A nanobody against a bacterial ferritin-like protein

The nanobody covers a largely helical surface of a bacterial ferritin-like domain-containing protein, where small hydrophobic patches lie among charged and polar side chains.

Target sequence: MAATQELIDGLNEDLAAEYQAVIMYRTYASLVTGPYRPDLKAFFEGEIPDELSHAALLADKVVALGGIPTVRVPEVPVPQDNRGMLESALQAEVETIERYTRRIEQAEAAGEISIKIQLEDLIVDESNHRDDIRRMLKDWR

Starting nanobody: QLQLVESGGGLVQAGGSMRLSCAASRNVSGYDRGWHRQAPGKQRELVAKISILGTDYADSVKGRFTISRDNTKNTVYLQMNSLKVEDTAVYYCAAYDLVDDEYYWGQGTQVTVSS

Co-folded model of the target and the binder:
């Protein structure tokens, strides 16, 4: 029970961060400017379906464990330029990988092996997104 | 080449306060900044982190320690209040370049909390 509640709380932390990412990317897609706007808008908008899919998985698991999915959205930063938006997105992806890594340990401790496996799949997706953003920022002018 | 220089450590009585500073040799406003500590015979552990998305703290220091930064001085601070003997450690400042996936470390500063 204590391990299960710890897992529920952690999954809700993850869910809140997925909602934050959805709002972040929706906001950034509208804010981007300059000659790269078409590409950056498409990039940020393209991330939203994946983040909503992750949110659905996390919310469903919270309910399956007997919890109530959070409706909280952490504060969304609004950077002054395109680079700042990409840096915020990169930070969010790196932190998500860190949270999911901790969550995997909690899921295993709670005996929730299916949740552990699903989180591992999400880390693959988030790692690909992180790598893409790192490559965009490395040559940013 | 990025260099980090800690300052502000020393001896303090339990219940006291101390502020650590860490100046970077160049602009690191886009980096994660943080403080780690290592007590004798223990592994280095994260104490506090500040990033573009906010702050994070080890459970053992929540409510007592506050991380902040001044990007115009390339400096990060750790305000430590209500110090306990178990806070005794060498404190290392860290900077993490998320783009290049590289960590940079300061030389460390000793904090000793006496009863």
């Amino acid at each position: 029970m204590a391990a299960t509640q710890e897992l529920i709380d952690g999954l809700n932390e993850d869910l809140a961060a997925e909602y934050q990412a959805v709002i972040m990317y929706r906001t950034y897609a509208s804010l981007v400017t300059g000659p790269y706007r078409p590409d950056l808008k498409a990039f940020f908008e393209g991330e939203i379906p994946d983040e909503l899919s992750h949110a659905a998985l996390l919310a469903d698991k919270v309910v399956a464990l007997g919890g109530i999915p959070t409706v909280r959205v952490p504060e969304v930063p609004v950077p002054q330029d395109n680079r700042g938006m990409l840096e915020s997105a990169l930070q969010a992806e790196v932190e998500t990988i860190e949270r999911y890594t901790r969550r995997i340990e909690q899921a295993e401790a709670a005996g929730e092996i299916s949740i552990k496996i699903q989180l591992e799949d999400l880390i693959v997706d988030e790692s690909n997104h992180r790598d893409d953003i790192r490559r965009m920022l490395k040559d940013w002018r | 080449q990025l260099q980090l220089v800690e300052s502000g450590g020393g001896l303090v009585q339990a219940g006291g306060s101390m502020r650590l500073s860490c100046a970077a040799s160049r602009n690191v406003s886009g980096y994660d900044r943080g403080w780690h500590r290592q007590a004798p015979g223990k592994q280095r552990e994260l104490v506090a982190k500040i990033s573009i998305l906010g702050t994070d703290y080890a459970d053992s220091v929540k409510g007592r320690f506050t991380i902040s930064r001044d990007n115009t001085k390339n400096t990060v601070y750790l305000q430590m209040n209500s110090l306990k003997v178990e806070d005794t450690a060498v404190y290392y400042c860290a900077a993490y370049d998320l783009v290049d996936d590289e960590y940079y470390w300061g030389q460390g500063t000793q904090v000793t909390v006496s009863s």

Numbering runs sequentially along each chain, without an antibody scheme. At the start, the binder's CDR2 lies against target S88, Q91 and A92 and pairs a lysine with target E95 and E98. CDR3 covers target L90, V94 and L137 and places aspartates beside target R134 and K138. All structures and binding outcomes here are computer predictions, not measurements. Each candidate makes replacements in the binder, starting from the best design so far.

1. What happens with L to I at position 98 and V to E at position 99? The candidate scores far below the starting design. In CDR3, L98 rests against target L90, Q91 and V94, and V99 against target L137 and K138. Altered branching or a charge beside target L137 may spoil this fit, but the candidate has no reliable pose to show which.

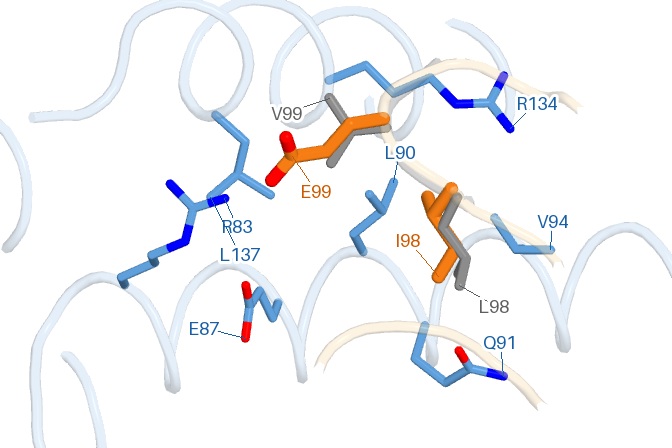
L to I at position 98 and V to E at position 99, laid onto the earlier pose near target L90, V94 and L137, with old side chains gray, new ones orange and target residues blue. Only one of the repeated predictions is pictured each time, with dashes for its possible hydrogen bonds; the text counts only contacts that most of the models share.

2. How does L to I at position 53 fare? It is predicted to bind worse. The original CDR2 leucine touches target P77, Q91 and A92, while the isoleucine cannot be placed with confidence. Since the two are similar in size and hydrophobicity, shape probably matters here.

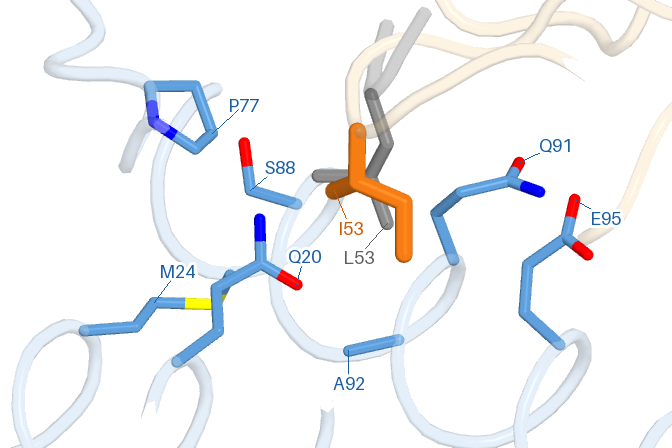
L to I at position 53, near target P77, Q91 and A92.

3. What about I to P at position 52 with V to I at position 99? The pair is predicted to impair binding. Binder I52 lies against target S88 and Q91, and V99 against target L137 and K138; the new contacts are uncertain. Proline could constrain CDR2 awkwardly, though its effect cannot be separated from the other replacement's.

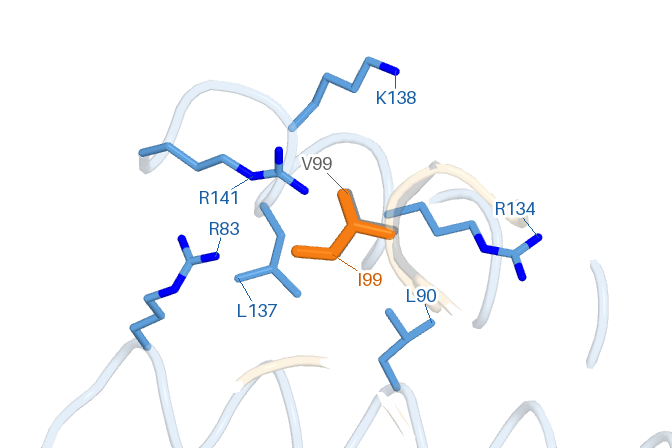
V to I at position 99, near target L137 and K138.

4. What follows from L to W at position 53 and D to K at position 101? Affinity is expected to fall sharply, and no dependable pose emerges. Tryptophan may be too bulky for the leucine's place by target P77 and A92. Lysine puts a positive charge where aspartate forms a salt bridge with target R134. Either could be responsible.

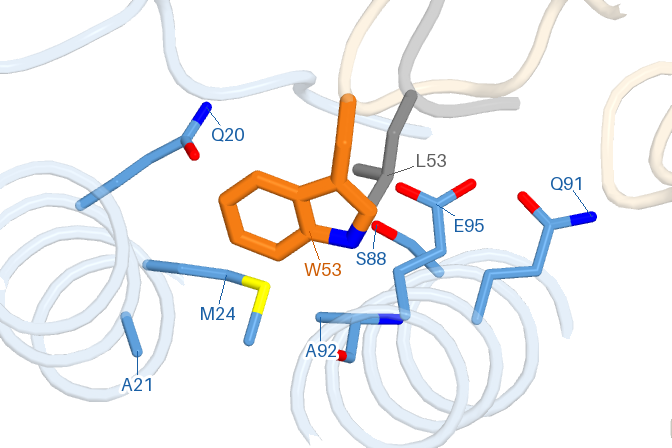
L to W at position 53, near target Q20, Q91 and A92.

5. How do I to T at position 52 and L to Y at position 53 compare? They score far below the starting design, which remains the best design so far. Both replace aliphatic side chains around target Q91 with hydroxyl-bearing ones. Polarity or tyrosine's bulk may interfere, but the pose is too uncertain to tell.

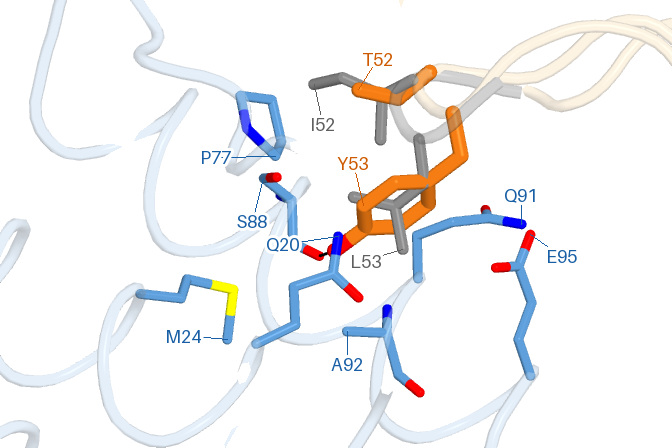
I to T at position 52 and L to Y at position 53, near target P77, S88 and Q91.

6. What does I to L at position 52 do? It is predicted to improve binding and is carried forward. Where isoleucine touches target S88 and Q91, leucine settles among target M24, P77, Q91 and A92, with backbone hydrogen bonds to target Q20 and E95. Moving the branch away from the backbone may permit this fit. The pose shifts: binder L53 leaves target P77 for E13 and A17, binder S29 gains a hydrogen bond to target E87, and binder K49 loses its salt bridge to target E95.

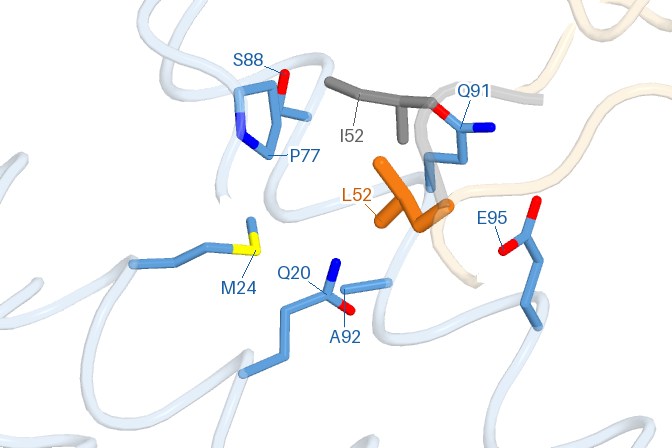
I to L at position 52, with the old binder laid onto the new pose, near target Q20, P77, A92 and E95.

7. And S to T at position 51? This candidate scores above the best design so far and takes its place. Serine only grazes target Q91 and E95, whereas threonine sits against E95, plausibly helped by its extra methyl group. Further along CDR2, D56 gains a salt bridge with target R102.

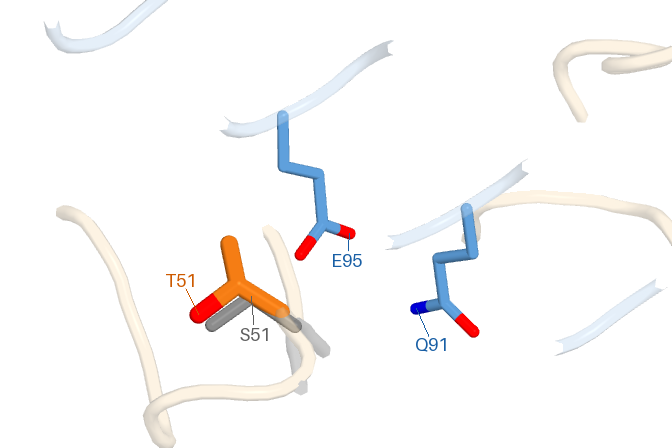
S to T at position 51, near target Q91 and E95.

8. What is the effect of G to S at position 30? It is expected to reduce affinity. This CDR1 serine makes fuller contact with target E87 than glycine does, but binder S29 loses its hydrogen bond to that glutamate, and binder D56 its salt bridge to target R102. The losses appear to outweigh the gain.

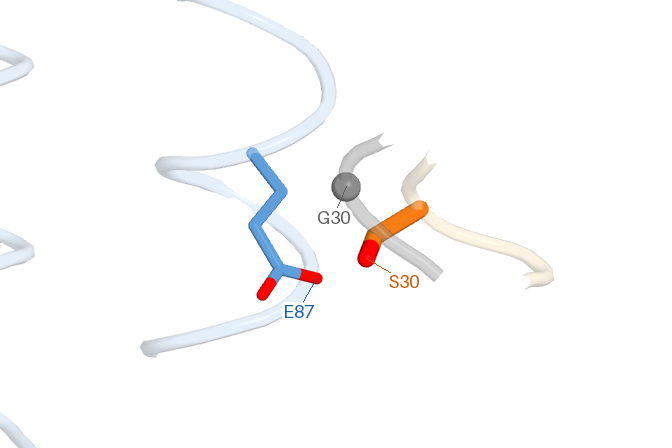
G to S at position 30, beside target E87.

9. How does L to Q at position 98 fare alongside V to I at position 99? The candidate is predicted to bind far worse. Glutamine forms hydrogen bonds to the target backbone at E87 and Q91 but gives up leucine's contact with target V94. Isoleucine keeps target L137 and exchanges R141 for K138. The pose also shifts, and this pair alone cannot identify the cause.

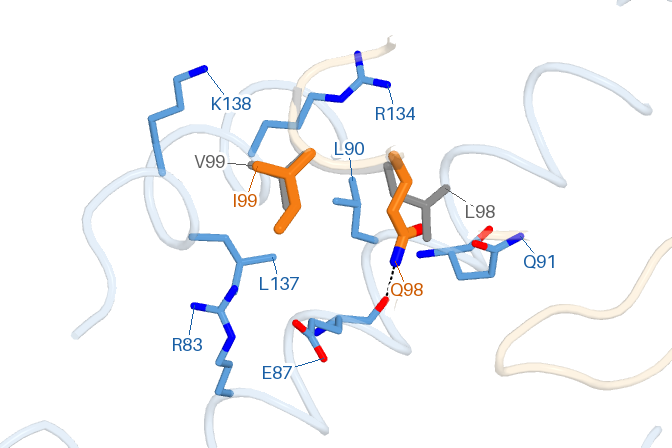
L to Q at position 98 and V to I at position 99, near target E87, Q91, L137 and K138.

10. What does L to Q at position 98 do alone? It scores far below the best design so far, so this replacement suffices for a large drop. Glutamine again bonds to the target backbone and loses target V94, while binder S29 and T51 lose their respective hydrogen bond to target E87 and packing against target E95. New polar bonds apparently cannot substitute for leucine's hydrophobic fit.

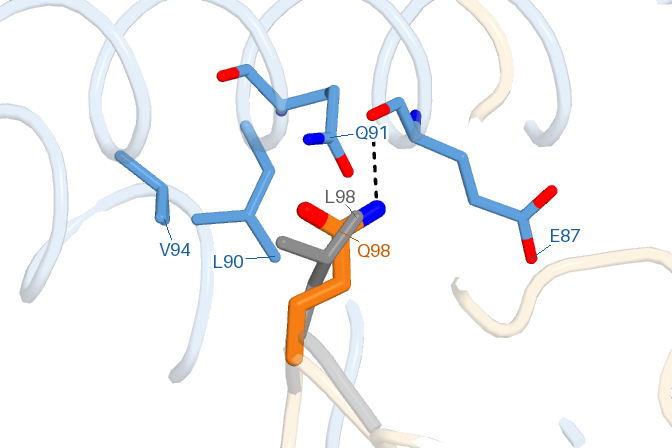
L to Q at position 98, near target E87, L90, Q91 and V94.

11. What comes of D to T at position 32 with V to I at position 99? The pair is expected to enhance affinity, and both replacements are kept. In CDR1, aspartate hydrogen-bonds to target Q91 but sits near the similarly charged E95; neutral threonine simply rests against Q91. In CDR3, isoleucine contacts target L137 and K138 instead of L137 and R141. Reduced repulsion and fuller packing may both contribute, and neither can be credited alone.

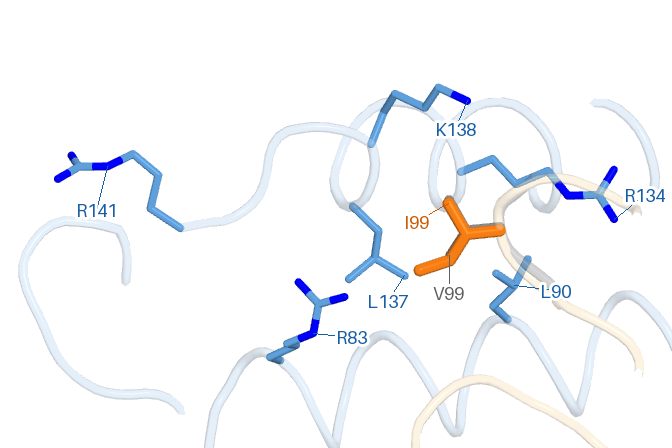
V to I at position 99, near target L137, K138 and R141.

12. What about L to V at position 52 and L to W at position 98? They are predicted to impair binding severely, leaving no trustworthy pose. Valine may be too short to reach target P77 and A92 as leucine does, and tryptophan too large for the patch at target L90 and V94.

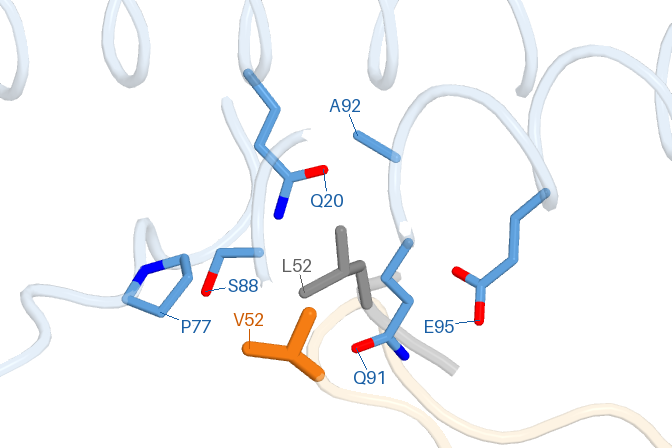
L to V at position 52, laid onto the earlier pose near target P77, Q91 and A92.

13. How does L to I at position 52, restoring the original residue, now compare? It scores far below the best design so far. The pose shifts, and isoleucine lies against target E87, S88 and Q91, without leucine's packing on P77 and A92 or its backbone bonds to Q20 and E95. Branching here seems to govern how the binder sits.

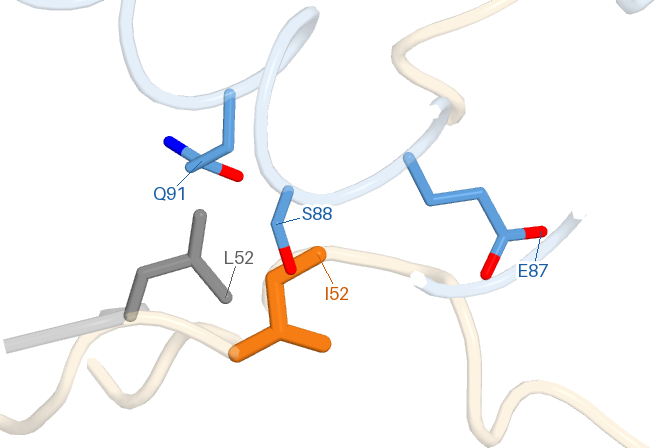
L to I at position 52, with the old binder laid onto the new pose, near target E87, S88 and Q91.

14. What happens with D to E at position 100? The candidate is predicted to bind worse. Both acids form a salt bridge from CDR3 to target K138, so the local contact does not explain the result. Changes elsewhere may matter, including the lost hydrogen bond between binder S29 and target E87.

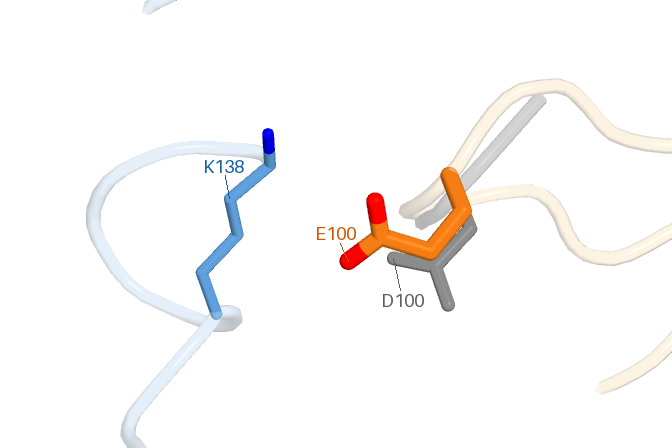
D to E at position 100, beside target K138.

15. What do S to R at position 29 and T to R at position 32 bring? The candidate scores about level with the best design so far and is not kept. Binder R29 replaces a hydrogen bond to target E87 with salt bridges to D81 and E87, but approaches the target's positive R83. Binder R32 trades target Q91 for salt bridges with E95 and E98. Repulsion and the cost of stripping water from charges may cancel the gains.

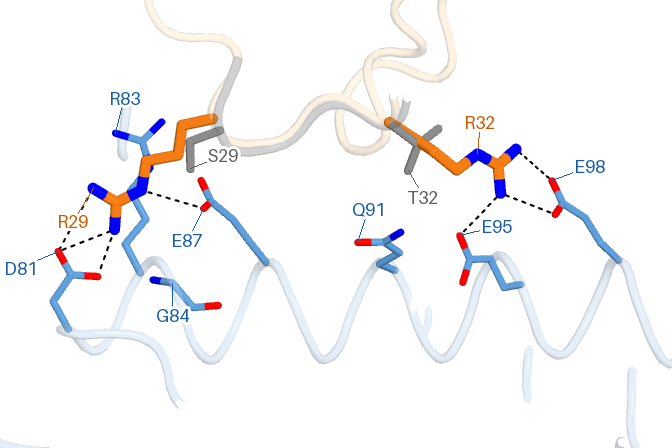
S to R at position 29 and T to R at position 32, near target D81, R83, E87, E95 and E98.

16. How does D to H at position 56 fare? It is expected to reduce affinity. The CDR2 aspartate pairs with target R102 despite lying near the acidic E13, while histidine merely brushes target E95. Binder L52 also loses its backbone bond to target Q20. The salt bridge seems worth more than relief from the repulsion.

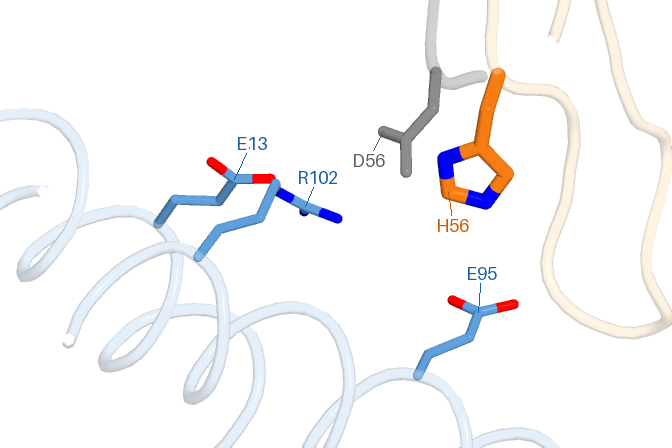
D to H at position 56, near target E13, E95 and R102.

17. What does T to N at position 51 do? It is predicted to bind much worse. Asparagine touches target Q91 and hydrogen-bonds to E95 instead of packing against it. Binder K49 regains its salt bridge with target E95, but binder S29 and L52 lose their bonds to target E87 and Q20, respectively. The longer polar side chain may unsettle its neighbours.

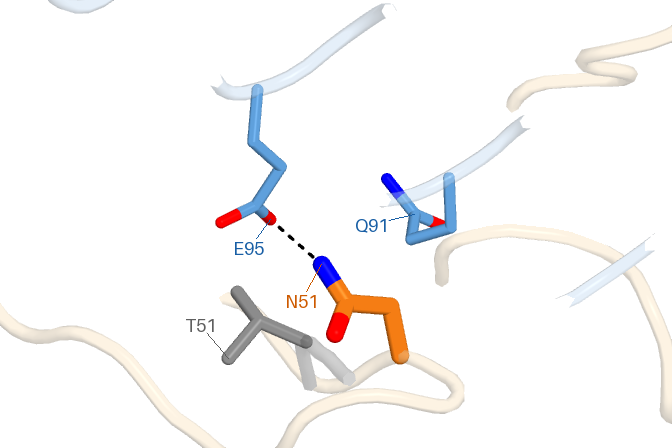
T to N at position 51, with the old binder laid onto the new pose, near target Q91 and E95.

The best design overall is candidate 11, which scores far above the start and has a confidently predicted interface. It carries D to T at position 32, S to T at position 51, I to L at position 52 and V to I at position 99.

Final nanobody: QLQLVESGGGLVQAGGSMRLSCAASRNVSGYTRGWHRQAPGKQRELVAKITLLGTDYADSVKGRFTISRDNTKNTVYLQMNSLKVEDTAVYYCAAYDLIDDEYYWGQGTQVTVSS

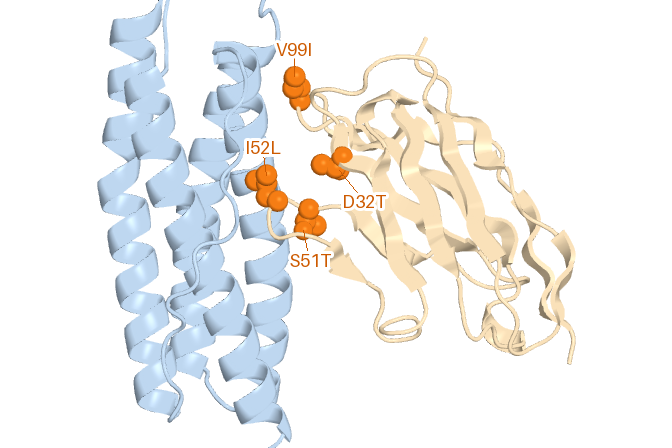
The final complex, with the target pale blue, the binder pale orange and side chains that differ from the start as orange spheres.

The predictions favor a binder built around two leucines: L52 against target P77, Q91 and A92, and L98 against target L90, Q91 and V94. Supporting them are a compact threonine at binder position 51 against target E95, and aliphatic side chains at binder positions 53 and 99. A neutral residue at binder position 32 scores well in combination with I99. Aspartates suit binder positions 56 and 100, facing target R102 and K138, and the hydrogen bond from binder S29 to target E87 is missing from many lower-scoring candidates.

The predictions disfavor isoleucine at binder position 52, glutamine at 98, asparagine at 51 and serine at 30. Large aromatics at 53 or 98 also score poorly, though they appear only in paired replacements. On this surface, extra hydrogen bonds or salt bridges are not enough by themselves, and preserving the fit of the two leucines appears to matter more.